Client: The target is an HPt domain-containing protein from Micrococcales.

Target sequence: MLCGFIRHYEAMLDQRVERLQRALSAQDHEDWMDAVLSLKTSSAMAGAQALSTLAARLQEDFAKRPPAPVHWPPMERLAEIMEKLRRLAAETARQLQVFVQQVAGVI

Starting binder: MPPAFKGIAGILEATPEELEEFIEEVEELYEESRERRGDRRTPDDIDFDAQEEEFLAVVRSLIAAQ

Co-folded model of the target and the binder:
């Protein structure tokens, strides 16, 4: 039920962030846009507002850029973005684990 | 800005109107995902989409119970 969905979201969260990194490494704008949308939608459903908001801003920023990698943010900026995503994902996972424990404890 | 409803913790205490708003927001994002990806969905995306359907059914249940 709700707890099952949240546990699945946590299990997939690292893979979704890593998909974003792989898309950058492959210089694949289309795959990056797909990955950021998956992160945005899953985070909205899980109630992970901060991640959903960050993903939406990244989606918007990349959508207005031409697809060619020469038009992407510099490599240093991309590395900063990915580090921020990883930190926020880790904090989100910790908060969701607390929520799941609270719901399970009530039942 | 997204609705005041934040996360799973709020679902159990949300009003029916807040839950309907949440469903609409999620459905818009899901529609955007389908339009964006078309046939390019990974197995992980397909699995998550199936979970979304189950999750929204639970949320609609909560609305009907009120």

Consultant: Every structure and outcome here comes from computation, not from measurement.

Client: In the first trial, can the binder's V58W variant out-bind the starting design in the predictions?

Consultant: No, it ties. Neither valine nor the much larger tryptophan at this position in helix 3 gives a reliable placement on the target. The starting design remains the incumbent, the best so far.

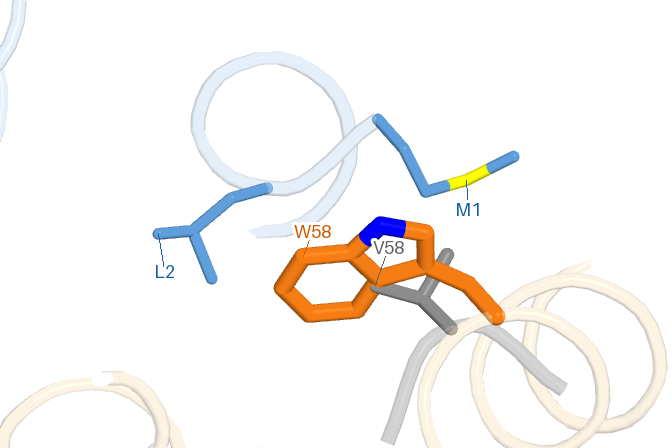
V58W near target M1 and L2, with the old side chain gray, the new one orange and target residues blue. Dashes in these pictures mark polar contacts in a single prediction; only those that persist from model to model count as bonds in the text.

Client: Would the F55L variant be predicted to bind weaker than the incumbent, or stronger?

Consultant: Probably neither; roughly equal. Leucine keeps this helix 3 position hydrophobic without the ring, but how the binder docks stays uncertain.

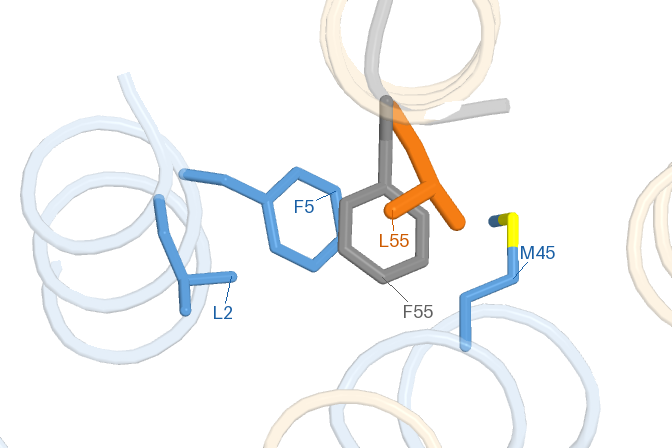
F55L near target L2, F5 and M45.

Client: Is the A9V variant expected to hold onto the target as well as the incumbent?

Consultant: Yes, about as well, though neither has a dependable pose. The added branching in helix 1 is not kept.

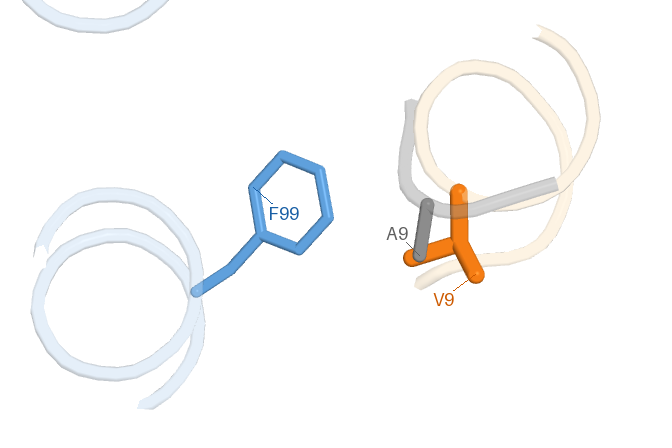
A9V near target F99.

Client: Would E32Q strengthen the modelled grip?

Consultant: No, predicted binding stays roughly where it was. The substitution removes a negative charge from helix 2 while keeping a similar shape, and the interface remains undefined.

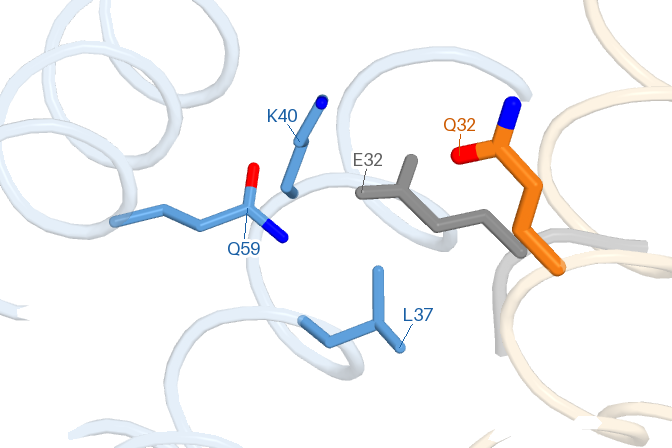
E32Q near target L37, K40 and Q59.

Client: Does P2Q render the binder less effective in the predictions?

Consultant: No; about equally effective. Glutamine should loosen the loop at the binder's N-terminus, but no clear binding mode emerges.

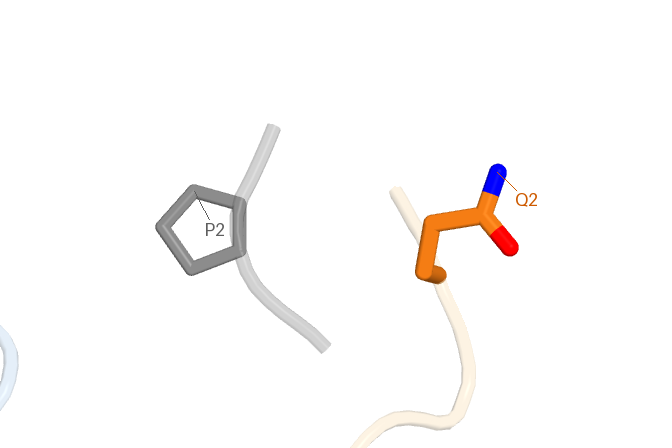
P2Q, with the old binder laid onto the new pose and no target residue close enough to draw.

Client: Can S33D/R40F/E52D beat the incumbent on predicted binding?

Consultant: No, it falls short. Helix 2 gains an acid, a loop arginine turns aromatic, and an acid in helix 3 shortens. Neither design docks convincingly, so contacts cannot explain the decline.

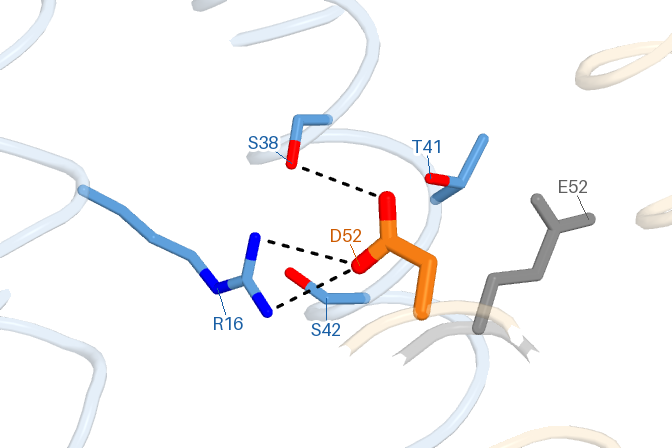
E52D near target R16, S38, T41 and S42, with the old binder laid onto the new pose.

Client: Would E32A/D44E/F48W make modelled binding weaker or stronger?

Consultant: Weaker, most likely. It strips an acid from helix 2 and enlarges two side chains in helix 3. The placement is still unreliable, and no single substitution can be blamed.

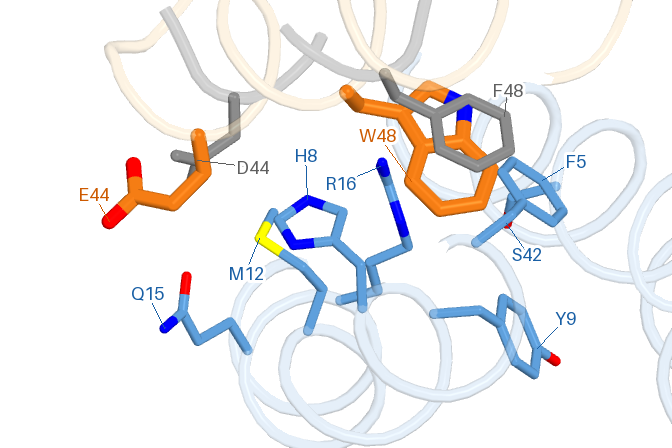
F48W and D44E near target residues including F5, H8, M12, R16 and S42.

Client: Does the V58I variant match the incumbent's predicted hold?

Consultant: Yes, roughly. A small increase in hydrophobic bulk here leaves the docking unresolved, just as tryptophan's large one does.

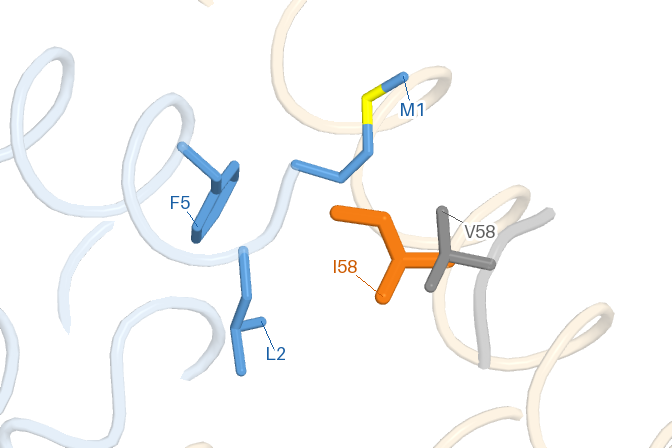
V58I near target M1, L2 and F5.

Client: Would E32R/R36Q/R40Y tighten the computed grip?

Consultant: No, it is predicted to weaken it. One charge in helix 2 is reversed, and arginines disappear from that helix and the following loop. There are no trustworthy contacts to say which matters.

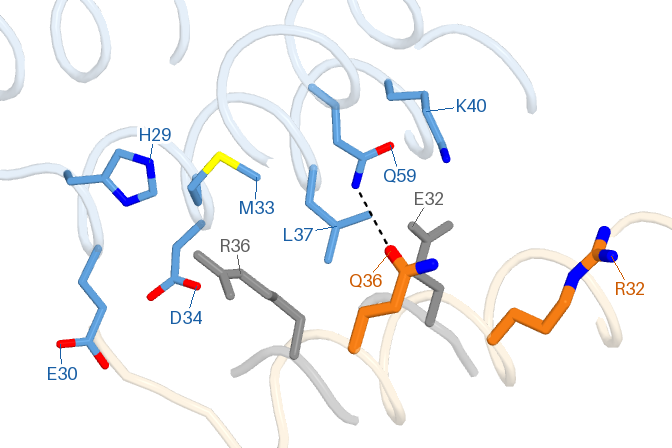
R36Q and E32R near target residues including E30, D34, L37 and K40.

Client: Is G7Y/I8Y/E32D predicted to make the binder less effective?

Consultant: No; about equally effective. Tyrosines at the start of helix 1 and in the loop before it, with a shorter acid in helix 2, still give no settled pose.

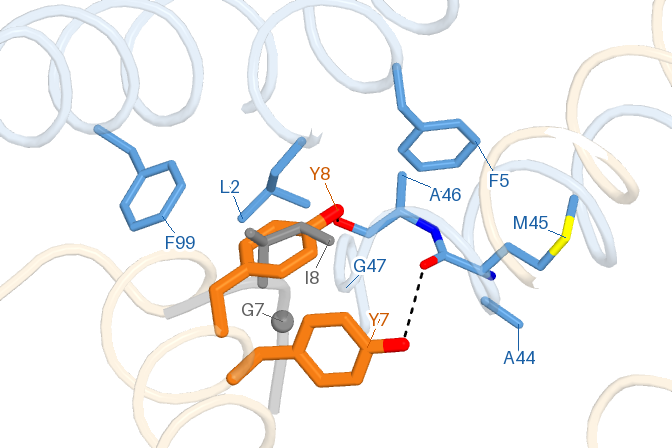
I8Y and G7Y near target residues including L2, F5, M45 and F99.

Client: Is L29F/E32D expected to out-bind the incumbent if D44N comes with it?

Consultant: No, the trio falls short. Helix 2 gets a ring and a shorter acid, while helix 3 loses a charge. With the docking uncertain, the cause is unclear, and the starting design stays the incumbent.

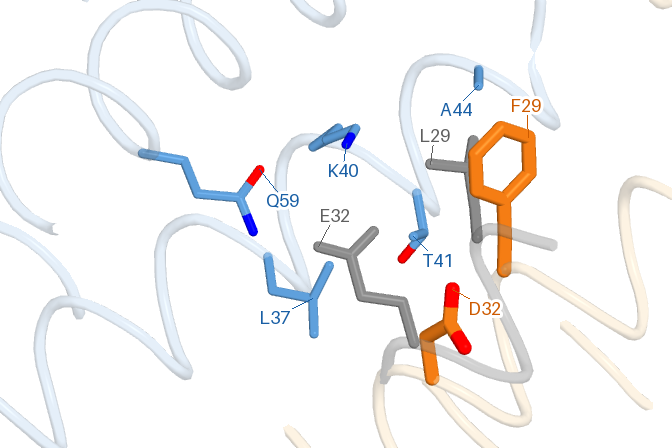
L29F and E32D near target L37, K40, T41, A44 and Q59.

Client: Would the F48L variant be predicted to bind weaker or stronger?

Consultant: Stronger, most likely, and by a large margin. The binder now takes a well-defined position, with L48 in helix 3 resting against target T41, S42 and M45. Leucine is smaller and more pliable than phenylalanine, so a plausible reading is that it lets the helix settle where a rigid ring fits poorly. The earlier decline with tryptophan agrees, although other substitutions accompanied it. F48L becomes the incumbent.

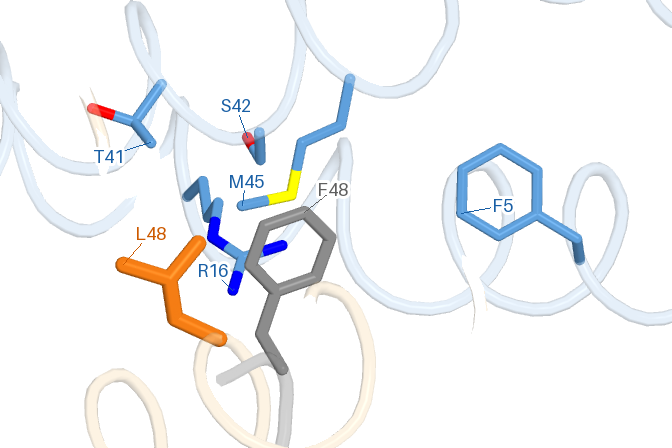
F48L near target F5, R16, T41, S42 and M45.

Client: Does the R36F/F55W/S61G variant still hold on as well in the predictions?

Consultant: Yes, and even better. In helix 2, R36 forms salt bridges with target E30 and D34, hydrogen bonds to the E30 backbone, and lies against M33 and L37. F36 gives up those polar bonds but lies across all these residues, and its ring may suit the hydrophobic M33 and L37.

In helix 3, W55 keeps phenylalanine's contacts with target F5 and M45 and adds a hydrogen bond to the M45 backbone, which an indole NH can offer and a phenyl ring cannot. Position 61 has no consistent target contact either way.

Nearby, binder F22 gains contact with target M45 as Y30 and L48 lose it. Binder Y30 now meets target T41, L29 makes a backbone hydrogen bond to T41, and S33 stops packing against L37. The credit cannot be divided, and all three substitutions enter the incumbent.

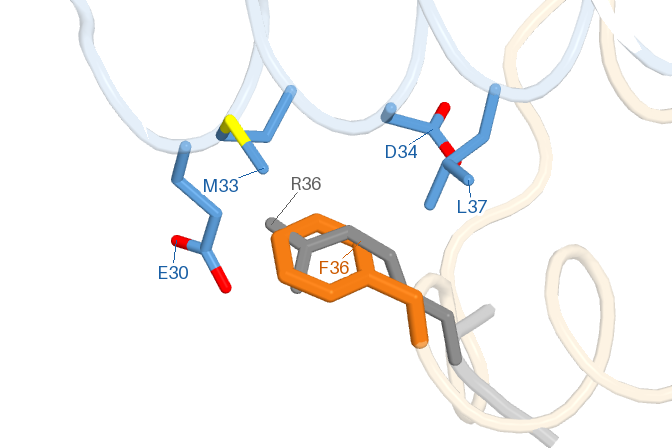
R36F near target E30, M33, D34 and L37.

Client: Would D44H/Q51A/E52D strengthen the predicted grip?

Consultant: No, it greatly weakens the modelled grip, and the pose becomes unreliable. In the incumbent's helix 3, D44 forms salt bridges with target R16 and R19 and hydrogen bonds to S38. Q51 touches target H8 and hydrogen bonds to R16, while E52 leans on M45. Histidine lacks the negative charge, alanine has no polar group, and aspartate has less reach. Losing partners for the arginines is a likely cause, though this trial cannot separate the effects.

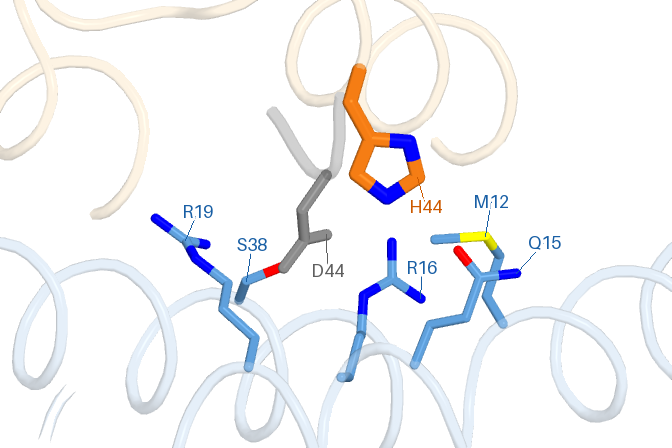
D44H near target M12, Q15, R16, R19 and S38, with the variant laid onto the earlier design's pose.

Client: Does L12V/F22Y/R40E leave the binder less effective in the model?

Consultant: Yes, far less effective. L12 in helix 1 nestles against target L2 and F99, whereas the shorter valine only grazes L2. F22 in helix 2 trades its packing against target M45 for tyrosine's hydrogen bonds to the A44 and M45 backbone. In the loop, R40 pairs with target E30, but glutamate shares E30's charge and finds no lasting partner.

Binder S33 also loses its hydrogen bonds to target T41 and the L37 backbone, while binder R37 gains contact with D34. The new interactions apparently fail to make up for the lost packing and charge pairing. None of these substitutions is kept.

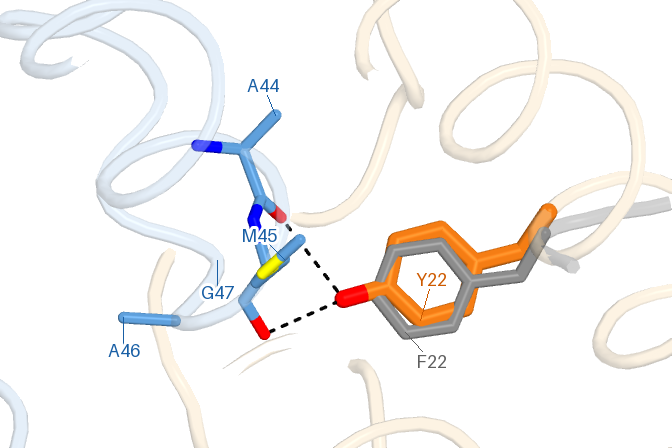
F22Y near target A44, M45, A46 and G47.

Client: Can the G7T variant out-bind the incumbent in the predictions?

Consultant: No, it falls short. G7, in the loop before helix 1, only brushes target G47, and threonine makes fuller contact with it. That does not explain the decline. Perhaps a branched side chain restricts the loop's shape in this pose.

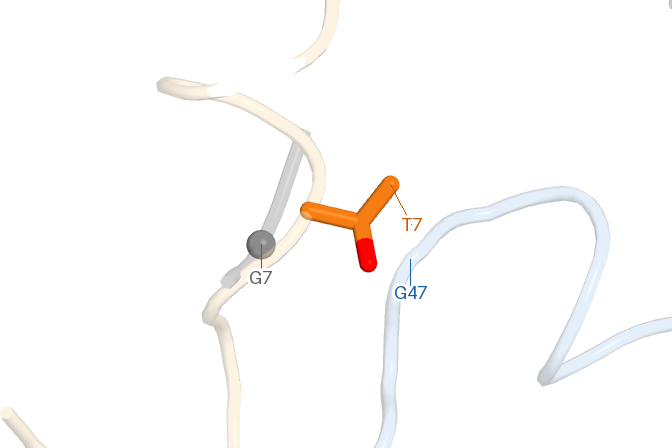
G7T near target G47.

Client: Would E52L make predicted binding weaker or stronger?

Consultant: Weaker, most likely. Both side chains in helix 3 touch target M45, and leucine might seem the natural partner for methionine. But binder F22 loses M45, V26 loses target A44, and E54 loses its hydrogen bond to the target's F5 backbone. The binder's own F5 gains contact with target F99, and E54 with H8. This suggests that the substitution shifts its neighbours at a net cost, so E52 stays.

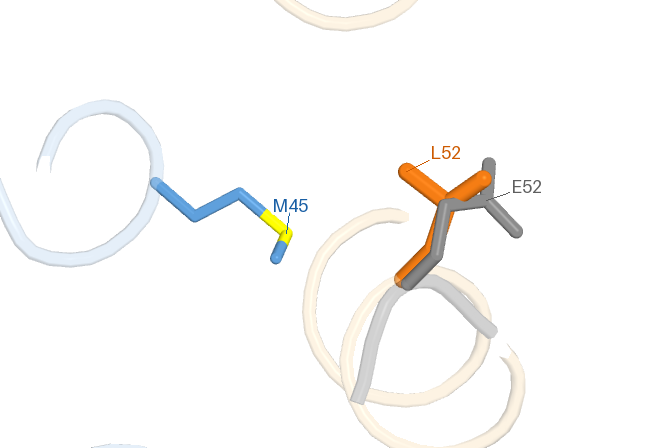
E52L near target M45.

Client: Is the I8P variant expected to keep as good a hold on the target?

Consultant: Yes, and an even better one. I8 touches target L2, I6, L96 and F99. Proline retains I6, L96 and F99, while binder I11 picks up L2, so the hydrophobic patch stays covered. Proline is often well tolerated at the start of a helix, and here it may steady helix 1 against that patch. I8P joins the incumbent.

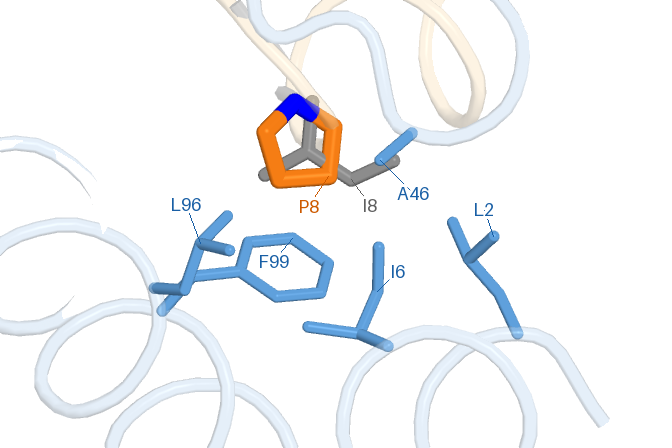
I8P near target L2, I6, A46, L96 and F99.

Client: Would D44A strengthen the modelled grip?

Consultant: No, it is predicted to weaken it greatly. D44 in helix 3 lies against target R16 and R19 and forms salt bridges with them. Alanine merely touches R19. This substitution stands alone, so it gives direct support to the aspartate's importance, probably as a counter-charge for the arginines. It also suggests that D44H contributes to the earlier large decline. D44 stays.

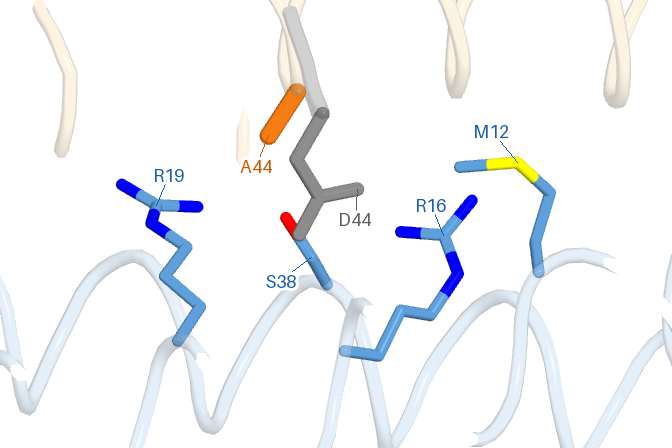
D44A near target M12, R16, R19 and S38.

Client: Which design is best overall?

Consultant: The one carrying I8P/R36F/F48L/F55W/S61G. Its predicted binding is far better than the starting design's, and its interface is modelled with confidence.

Final sequence: MPPAFKGPAGILEATPEELEEFIEEVEELYEESREFRGDRRTPDDIDLDAQEEEWLAVVRGLIAAQ

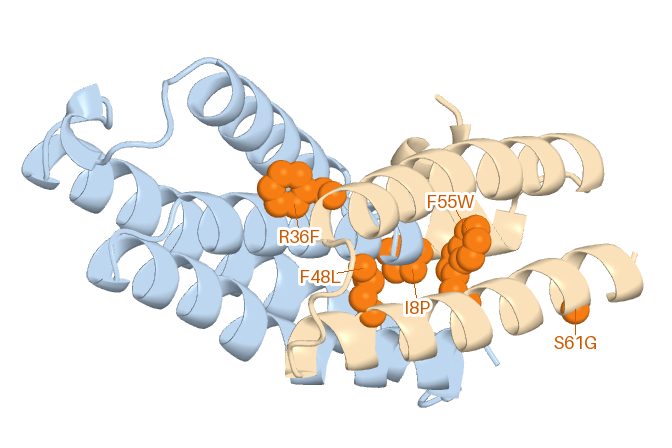
The final complex, with the target pale blue, the binder pale orange and side chains that differ from the start as orange spheres.

Client: What does this target want from a binder?

Consultant: The predictions favor hydrophobic cover flanked by matched charges. The clearest single-substitution evidence supports leucine at binder position 48, against target S38, T41 and S42; aspartate at 44, facing R16 and R19; and proline at 8, against I6, L96 and F99.

Other preferences rest on grouped substitutions or on the final model alone. Binder I11 and L12 cover target L2, with L12 also reaching F99. F22, V26 and W55 supply hydrophobic side chains around target M45, and F36 lies over M33 and L37. Among the binder's polar residues, D47 and Q51 engage target R16, E32 pairs with K40, R40 pairs with D31, and S33 hydrogen bonds to T41.

The predictions argue against a large ring at 48, removing the charge at 44, threonine at 7 and leucine at 52. More tentatively, they discourage shortening L12, adding a hydroxyl to F22 or reversing the charge of R40. They favor substitutions that fit their own site while keeping the surrounding patches covered.